A tyrosine on one strand of the target, a DUF4258 domain-containing protein from an unclassified Fibrobacter, lay where the CDR1 and CDR2 loops of the starting nanobody converged. All structures and binding outcomes described here were predicted by computation, and none was measured.

Target sequence: MNITDHAADQMKKRGFTAEMLGKLVKGRYWLKLSPQRKDRYLITGFVDGKWWTVVTEKDLYTMVTVRRAHASEIEGD

Starting nanobody: QVQLQESGGGLVQAGGSLRLSCAASGTTDSIFITGWYRQAPGKERELVAGITSFGDTNYADSVKSRFTISRDNAKNTVYLQMNSLKPEDTAVYYCAAITNRRGIRRYWGQGTQVTVSS

That tyrosine was Tyr29. Numbering ran sequentially along each chain, with no antibody scheme. Each variant was made from the parent sequence, the best binder up to that point.

## Variant 1: I33T

Ile33 in CDR1 only grazed the target's Tyr29, Leu31, Ile43 and Leu60. Swapping it for threonine brought a large predicted loss. No reliable binding pose emerged, perhaps because a polar side chain suited this greasy patch poorly.

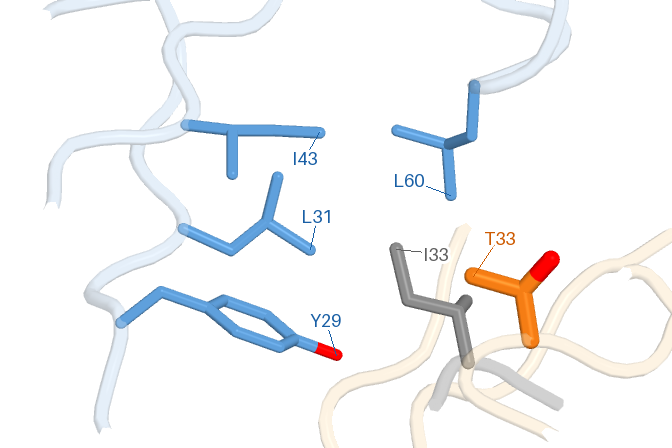
I33T near Tyr29, Leu31, Ile43 and Leu60, with the old side chain gray, the new one orange and target residues blue. Throughout, dashed lines are the polar contacts of just the one model drawn; the discussion ignores those that don't recur across predictions.

## Variant 2: F54G and N100V

Phe54 in CDR2 rested on target Gly27, Arg28 and Tyr29, while Asn100 in CDR3 touched Val25 and hydrogen-bonded to the Gly22 backbone. The variant was far inferior by the score and could not be placed with confidence. Losing either the ring or the amide could have been responsible.

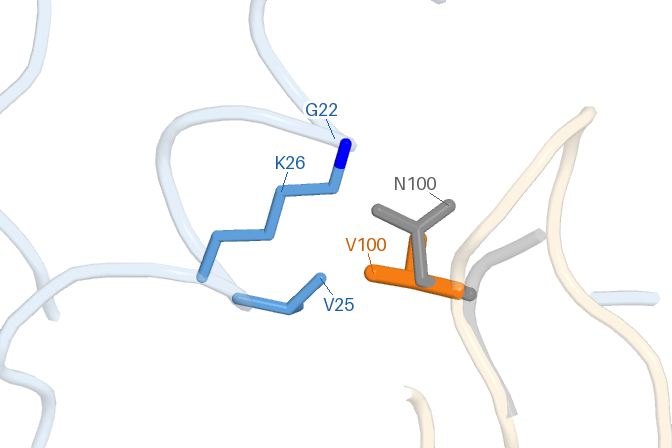
N100V beside target Gly22, Val25 and Lys26.

## Variant 3: I104V and R105L

In CDR3, Ile104 lay against target Met1, Leu21 and Tyr61, while Arg105 only brushed Met1 and Tyr61. A large predicted loss followed, leaving the pose uncertain. Valine may have been too short, although neither swap was tested alone.

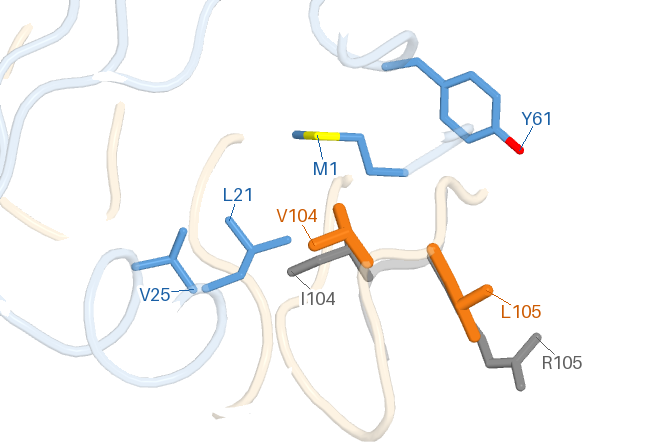
I104V and R105L with target Met1, Leu21, Val25 and Tyr61.

## Variant 4: D56S

Asp56 in CDR2 formed a salt bridge with target Arg28. Serine was inferior by the score. It gave no dependable pose, plausibly for want of the negative charge.

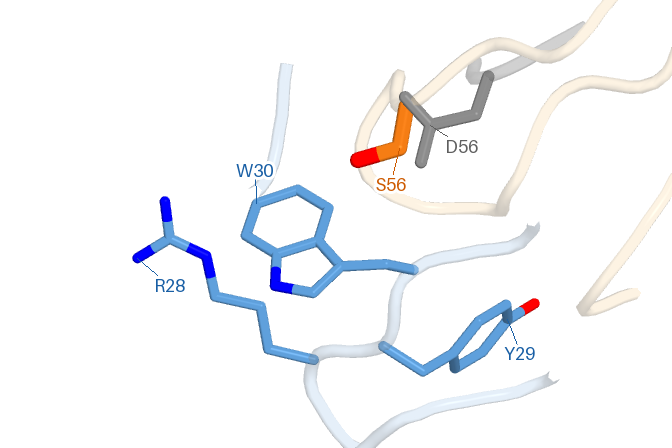
D56S near target Arg28, Tyr29 and Trp30.

## Variant 5: T52K and I104L

Thr52 in CDR2 contacted target Tyr29 and Leu31, and the binder's Ile104 met Met1, Leu21 and Tyr61. Together the swaps caused a large predicted loss, with no trustworthy pose. Lysine may have crowded the target strand, or leucine may have fitted poorly.

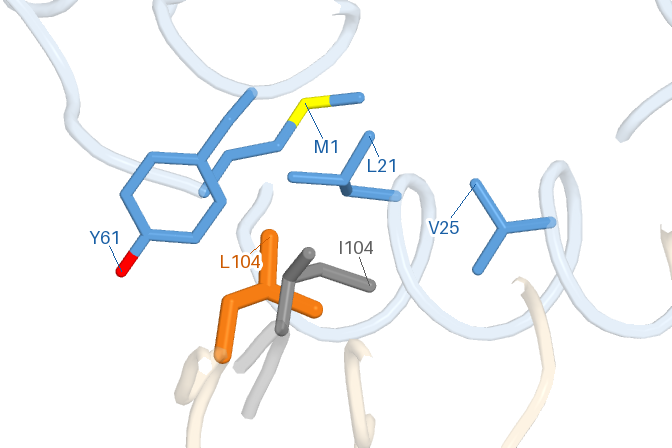
I104L among target Met1, Leu21, Val25 and Tyr61.

## Variant 6: N58W

Asn58 in CDR2 hydrogen-bonded to the target's Leu31 backbone and touched Tyr41. By the score, tryptophan was far inferior. The complex was left unresolved, possibly because the indole was too bulky.

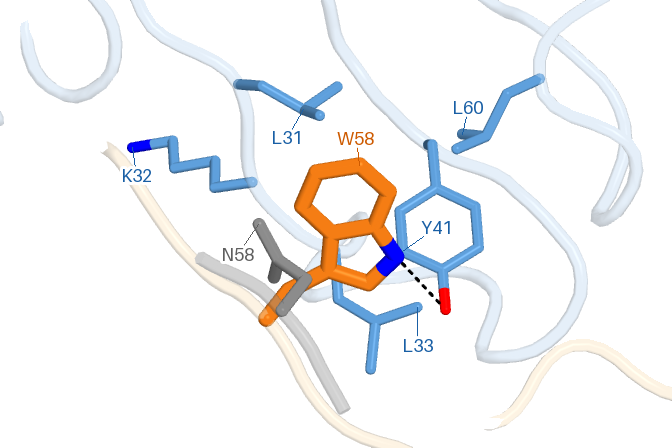
N58W with target Leu31, Lys32, Leu33, Tyr41 and Leu60.

## Variant 7: I104F

The parent sequence was still the starting nanobody, whose Ile104 sat against target Met1, Leu21 and Tyr61. Phenylalanine produced a large predicted gain and was carried forward. The ring kept Met1 and Leu21 and traded packing against Tyr61 for Gly22 and Val25, which suggested fuller coverage of the target helix.

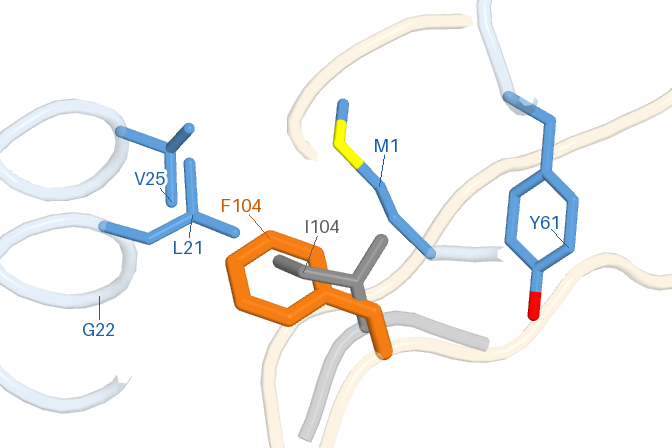
I104F among target Met1, Leu21, Gly22, Val25 and Tyr61.

## Variant 8: N58V

In the new parent sequence, Asn58 lay against target Leu31, Lys32 and Tyr41. Valine was superior by the score and was kept. It touched the same residues, so a compact nonpolar group probably suited them better. Elsewhere, the binder's Asn100 reached Lys26 and its Gly103 gained a backbone hydrogen bond with Met1, while salt bridges to target Lys38 and Asp59 disappeared.

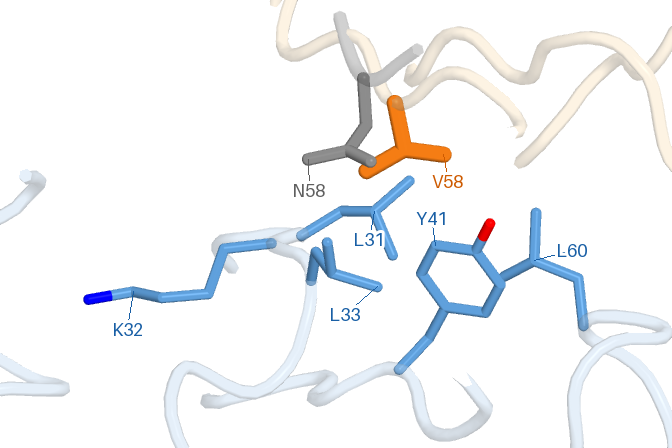
N58V with target Leu31, Lys32, Leu33, Tyr41 and Leu60.

## Variant 9: F32L

Phe32 in CDR1 pressed on target Val25 and Tyr29, with a backbone hydrogen bond to the latter. The swap led to a predicted loss and was dropped. Leucine preserved those contacts but may have filled the space less well, and CDR3 lost some contact with the target helix.

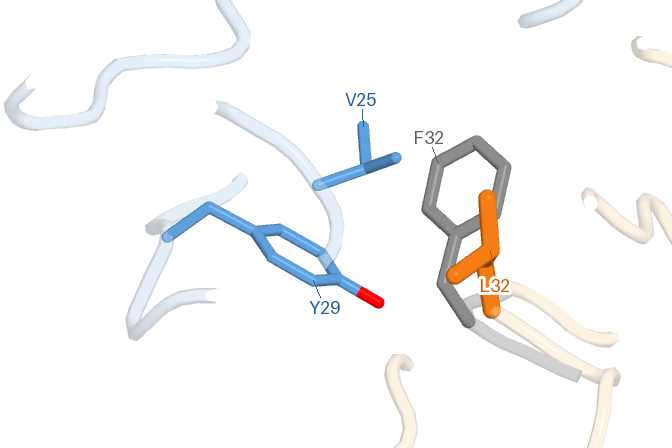
F32L beside target Val25 and Tyr29.

## Variant 10: I33Q and Y59V

The binder's Ile33 now touched target Leu60, and Tyr59 in CDR2 skimmed Tyr41. This pair was far inferior by the score. Glutamine hydrogen-bonded to target Tyr29, the binder's Ser53 lost its own bond to that residue, and valine made no lasting contact. As with I33T, polarity at position 33 was a plausible cause, though not isolated here.

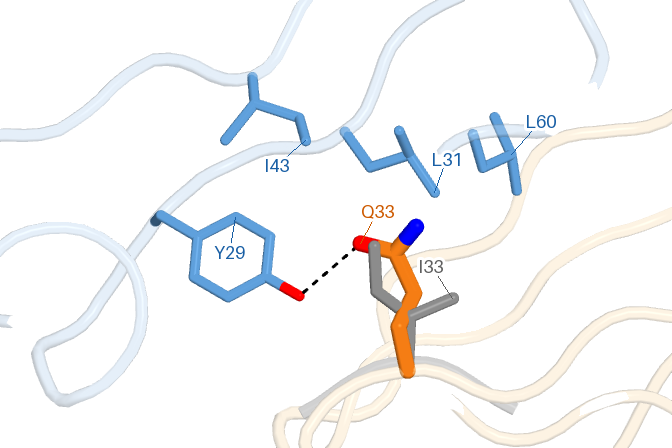
I33Q near target Tyr29, Leu31, Ile43 and Leu60.

## Variant 11: F54L and R105L

The binder's Phe54 covered target Gly27, Arg28 and Tyr29, while its Arg105 scarcely reached Tyr61. The prediction was essentially unchanged, and the parent sequence stayed. Leu54 retained the Arg28 and Tyr29 contacts, and Leu105 remained peripheral. This tolerance hinted that I104V had been the costlier swap in variant 3.

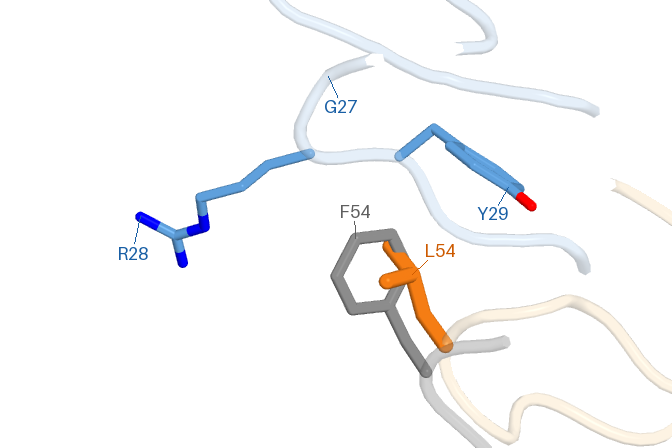
F54L beside target Gly27, Arg28 and Tyr29.

## Variant 12: T34S and I98M

Thr34 in CDR1 had no stable target contact, and Ile98 in CDR3 leaned on target Tyr61. A predicted gain brought both swaps into the parent sequence. Methionine reached target Met1, Leu60 and Tyr61, while serine still made no steady contact. The longer, flexible chain may have fitted this patch better, but an indirect effect of T34S remained possible.

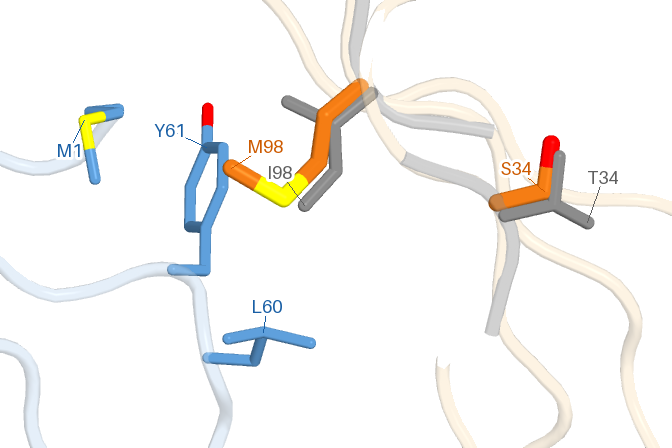
I98M and T34S with target Met1, Leu60 and Tyr61.

## Variant 13: T52S and F104I

The binder's Thr52 touched target Tyr29 and Leu31, and its Phe104 covered Met1, Leu21, Gly22 and Val25. The variant was superior by the score and became the parent sequence. Serine kept the same neighbors, and isoleucine kept all but Gly22, adding a backbone hydrogen bond to target Tyr61. The binder's Ile33 settled against Leu31, and its Ser53 and Asn100 regained hydrogen bonds to Tyr29 and Gly22, respectively. Since phenylalanine had earlier outperformed isoleucine, the smaller serine may have driven the gain by letting CDR2 seat better, but the effects were not separated.

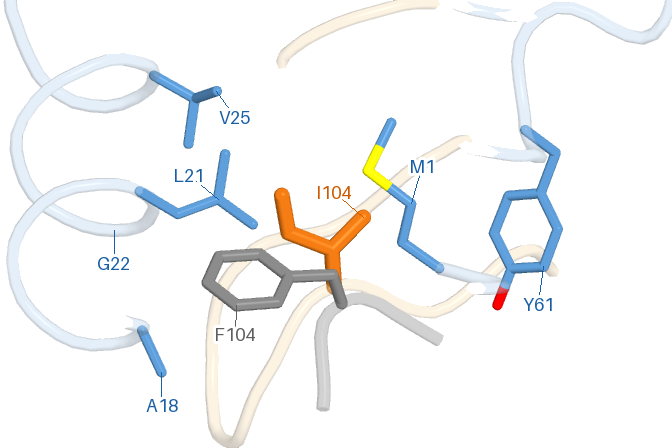
F104I among target Met1, Ala18, Leu21, Gly22, Val25 and Tyr61.

## Variant 14: S52W and M98I

The binder's Ser52 adjoined target Tyr29 and Leu31, and its Met98 lay on Leu60 and Tyr61. The predicted loss was large, and no convincing pose was found. Tryptophan probably lacked room, as suspected for lysine, though removing methionine may also have hurt.

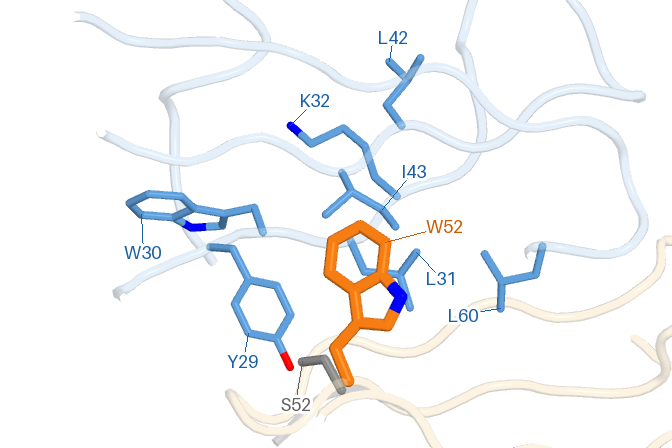
S52W laid onto the earlier design's pose, near target residues including Tyr29, Trp30, Leu31 and Ile43.

## Variant 15: Y59F

The binder's Tyr59 made only glancing contact with target Tyr41. Phenylalanine came out about level by the score and was not adopted. Its contact was equally marginal, suggesting that the hydroxyl contributed little.

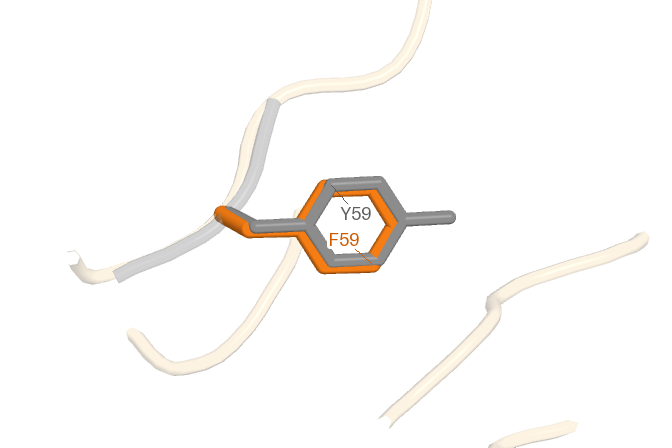
Y59F, with no target residue close enough to be drawn.

## Variant 16: I33L and S52T

The binder's Ile33 touched target Leu31, and its Ser52 touched Tyr29 and Leu31. The result was a predicted loss. Leucine shifted to target Leu60, and although threonine kept the same neighbors, the binder's Ser53 lost its hydrogen bonds to Tyr29. This fitted a preference for serine at position 52 without ruling out a cost from I33L.

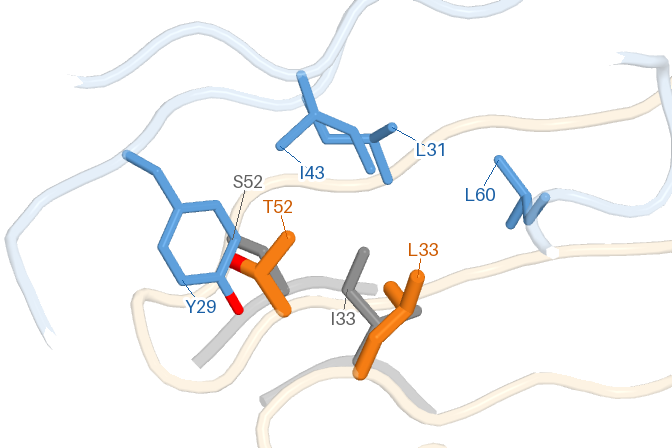
I33L and S52T near target Tyr29, Leu31, Ile43 and Leu60.

## The resulting design

Variant 13 was the best overall, far superior to the start by the score, with a confidently modelled interface. It carried T34S, T52S, N58V and I98M, and position 104 had returned to isoleucine.

Final sequence: QVQLQESGGGLVQAGGSLRLSCAASGTTDSIFISGWYRQAPGKERELVAGISSFGDTVYADSVKSRFTISRDNAKNTVYLQMNSLKPEDTAVYYCAAMTNRRGIRRYWGQGTQVTVSS

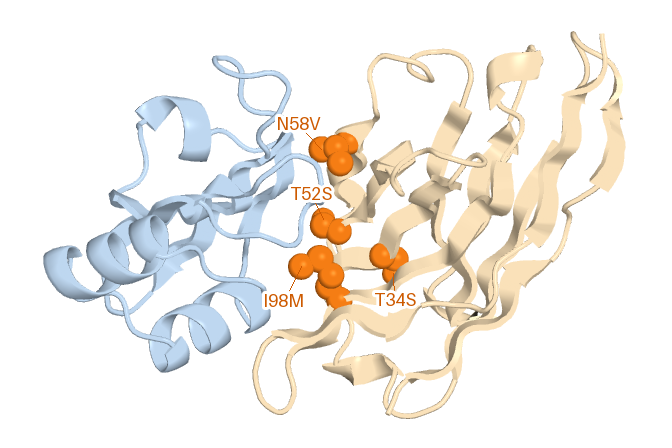
The final complex, with the target pale blue, the binder pale orange and side chains that differ from the start as orange spheres.

The predictions favored a binder that combined snug nonpolar packing with hydrogen bonds involving the backbone. Around target Tyr29 and Leu31, this meant aromatic Phe32, nonpolar Ile33, small Ser52, hydrogen-bonding Ser53, phenylalanine or leucine at 54, aspartate at 56 and compact Val58. The framework's Tyr37 and Leu47, never varied, met target Asp59, Tyr41 and Leu60.

In CDR3, the favored arrangement placed flexible Met98 on target Leu60 and Tyr61, the Asn100 amide at the Gly22 backbone, isoleucine or phenylalanine at 104 against Met1, Leu21 and Val25, and Arg106 along Asp59 and Tyr61. Binder positions 59 and 105 appeared to contribute little directly.

The predictions argued against leucine at 32, serine at 56 and great bulk at 58. Largely on the evidence of paired swaps, they also disfavored polar residues at 33, long or bulky ones at 52, glycine at 54 and valine at 100 or 104.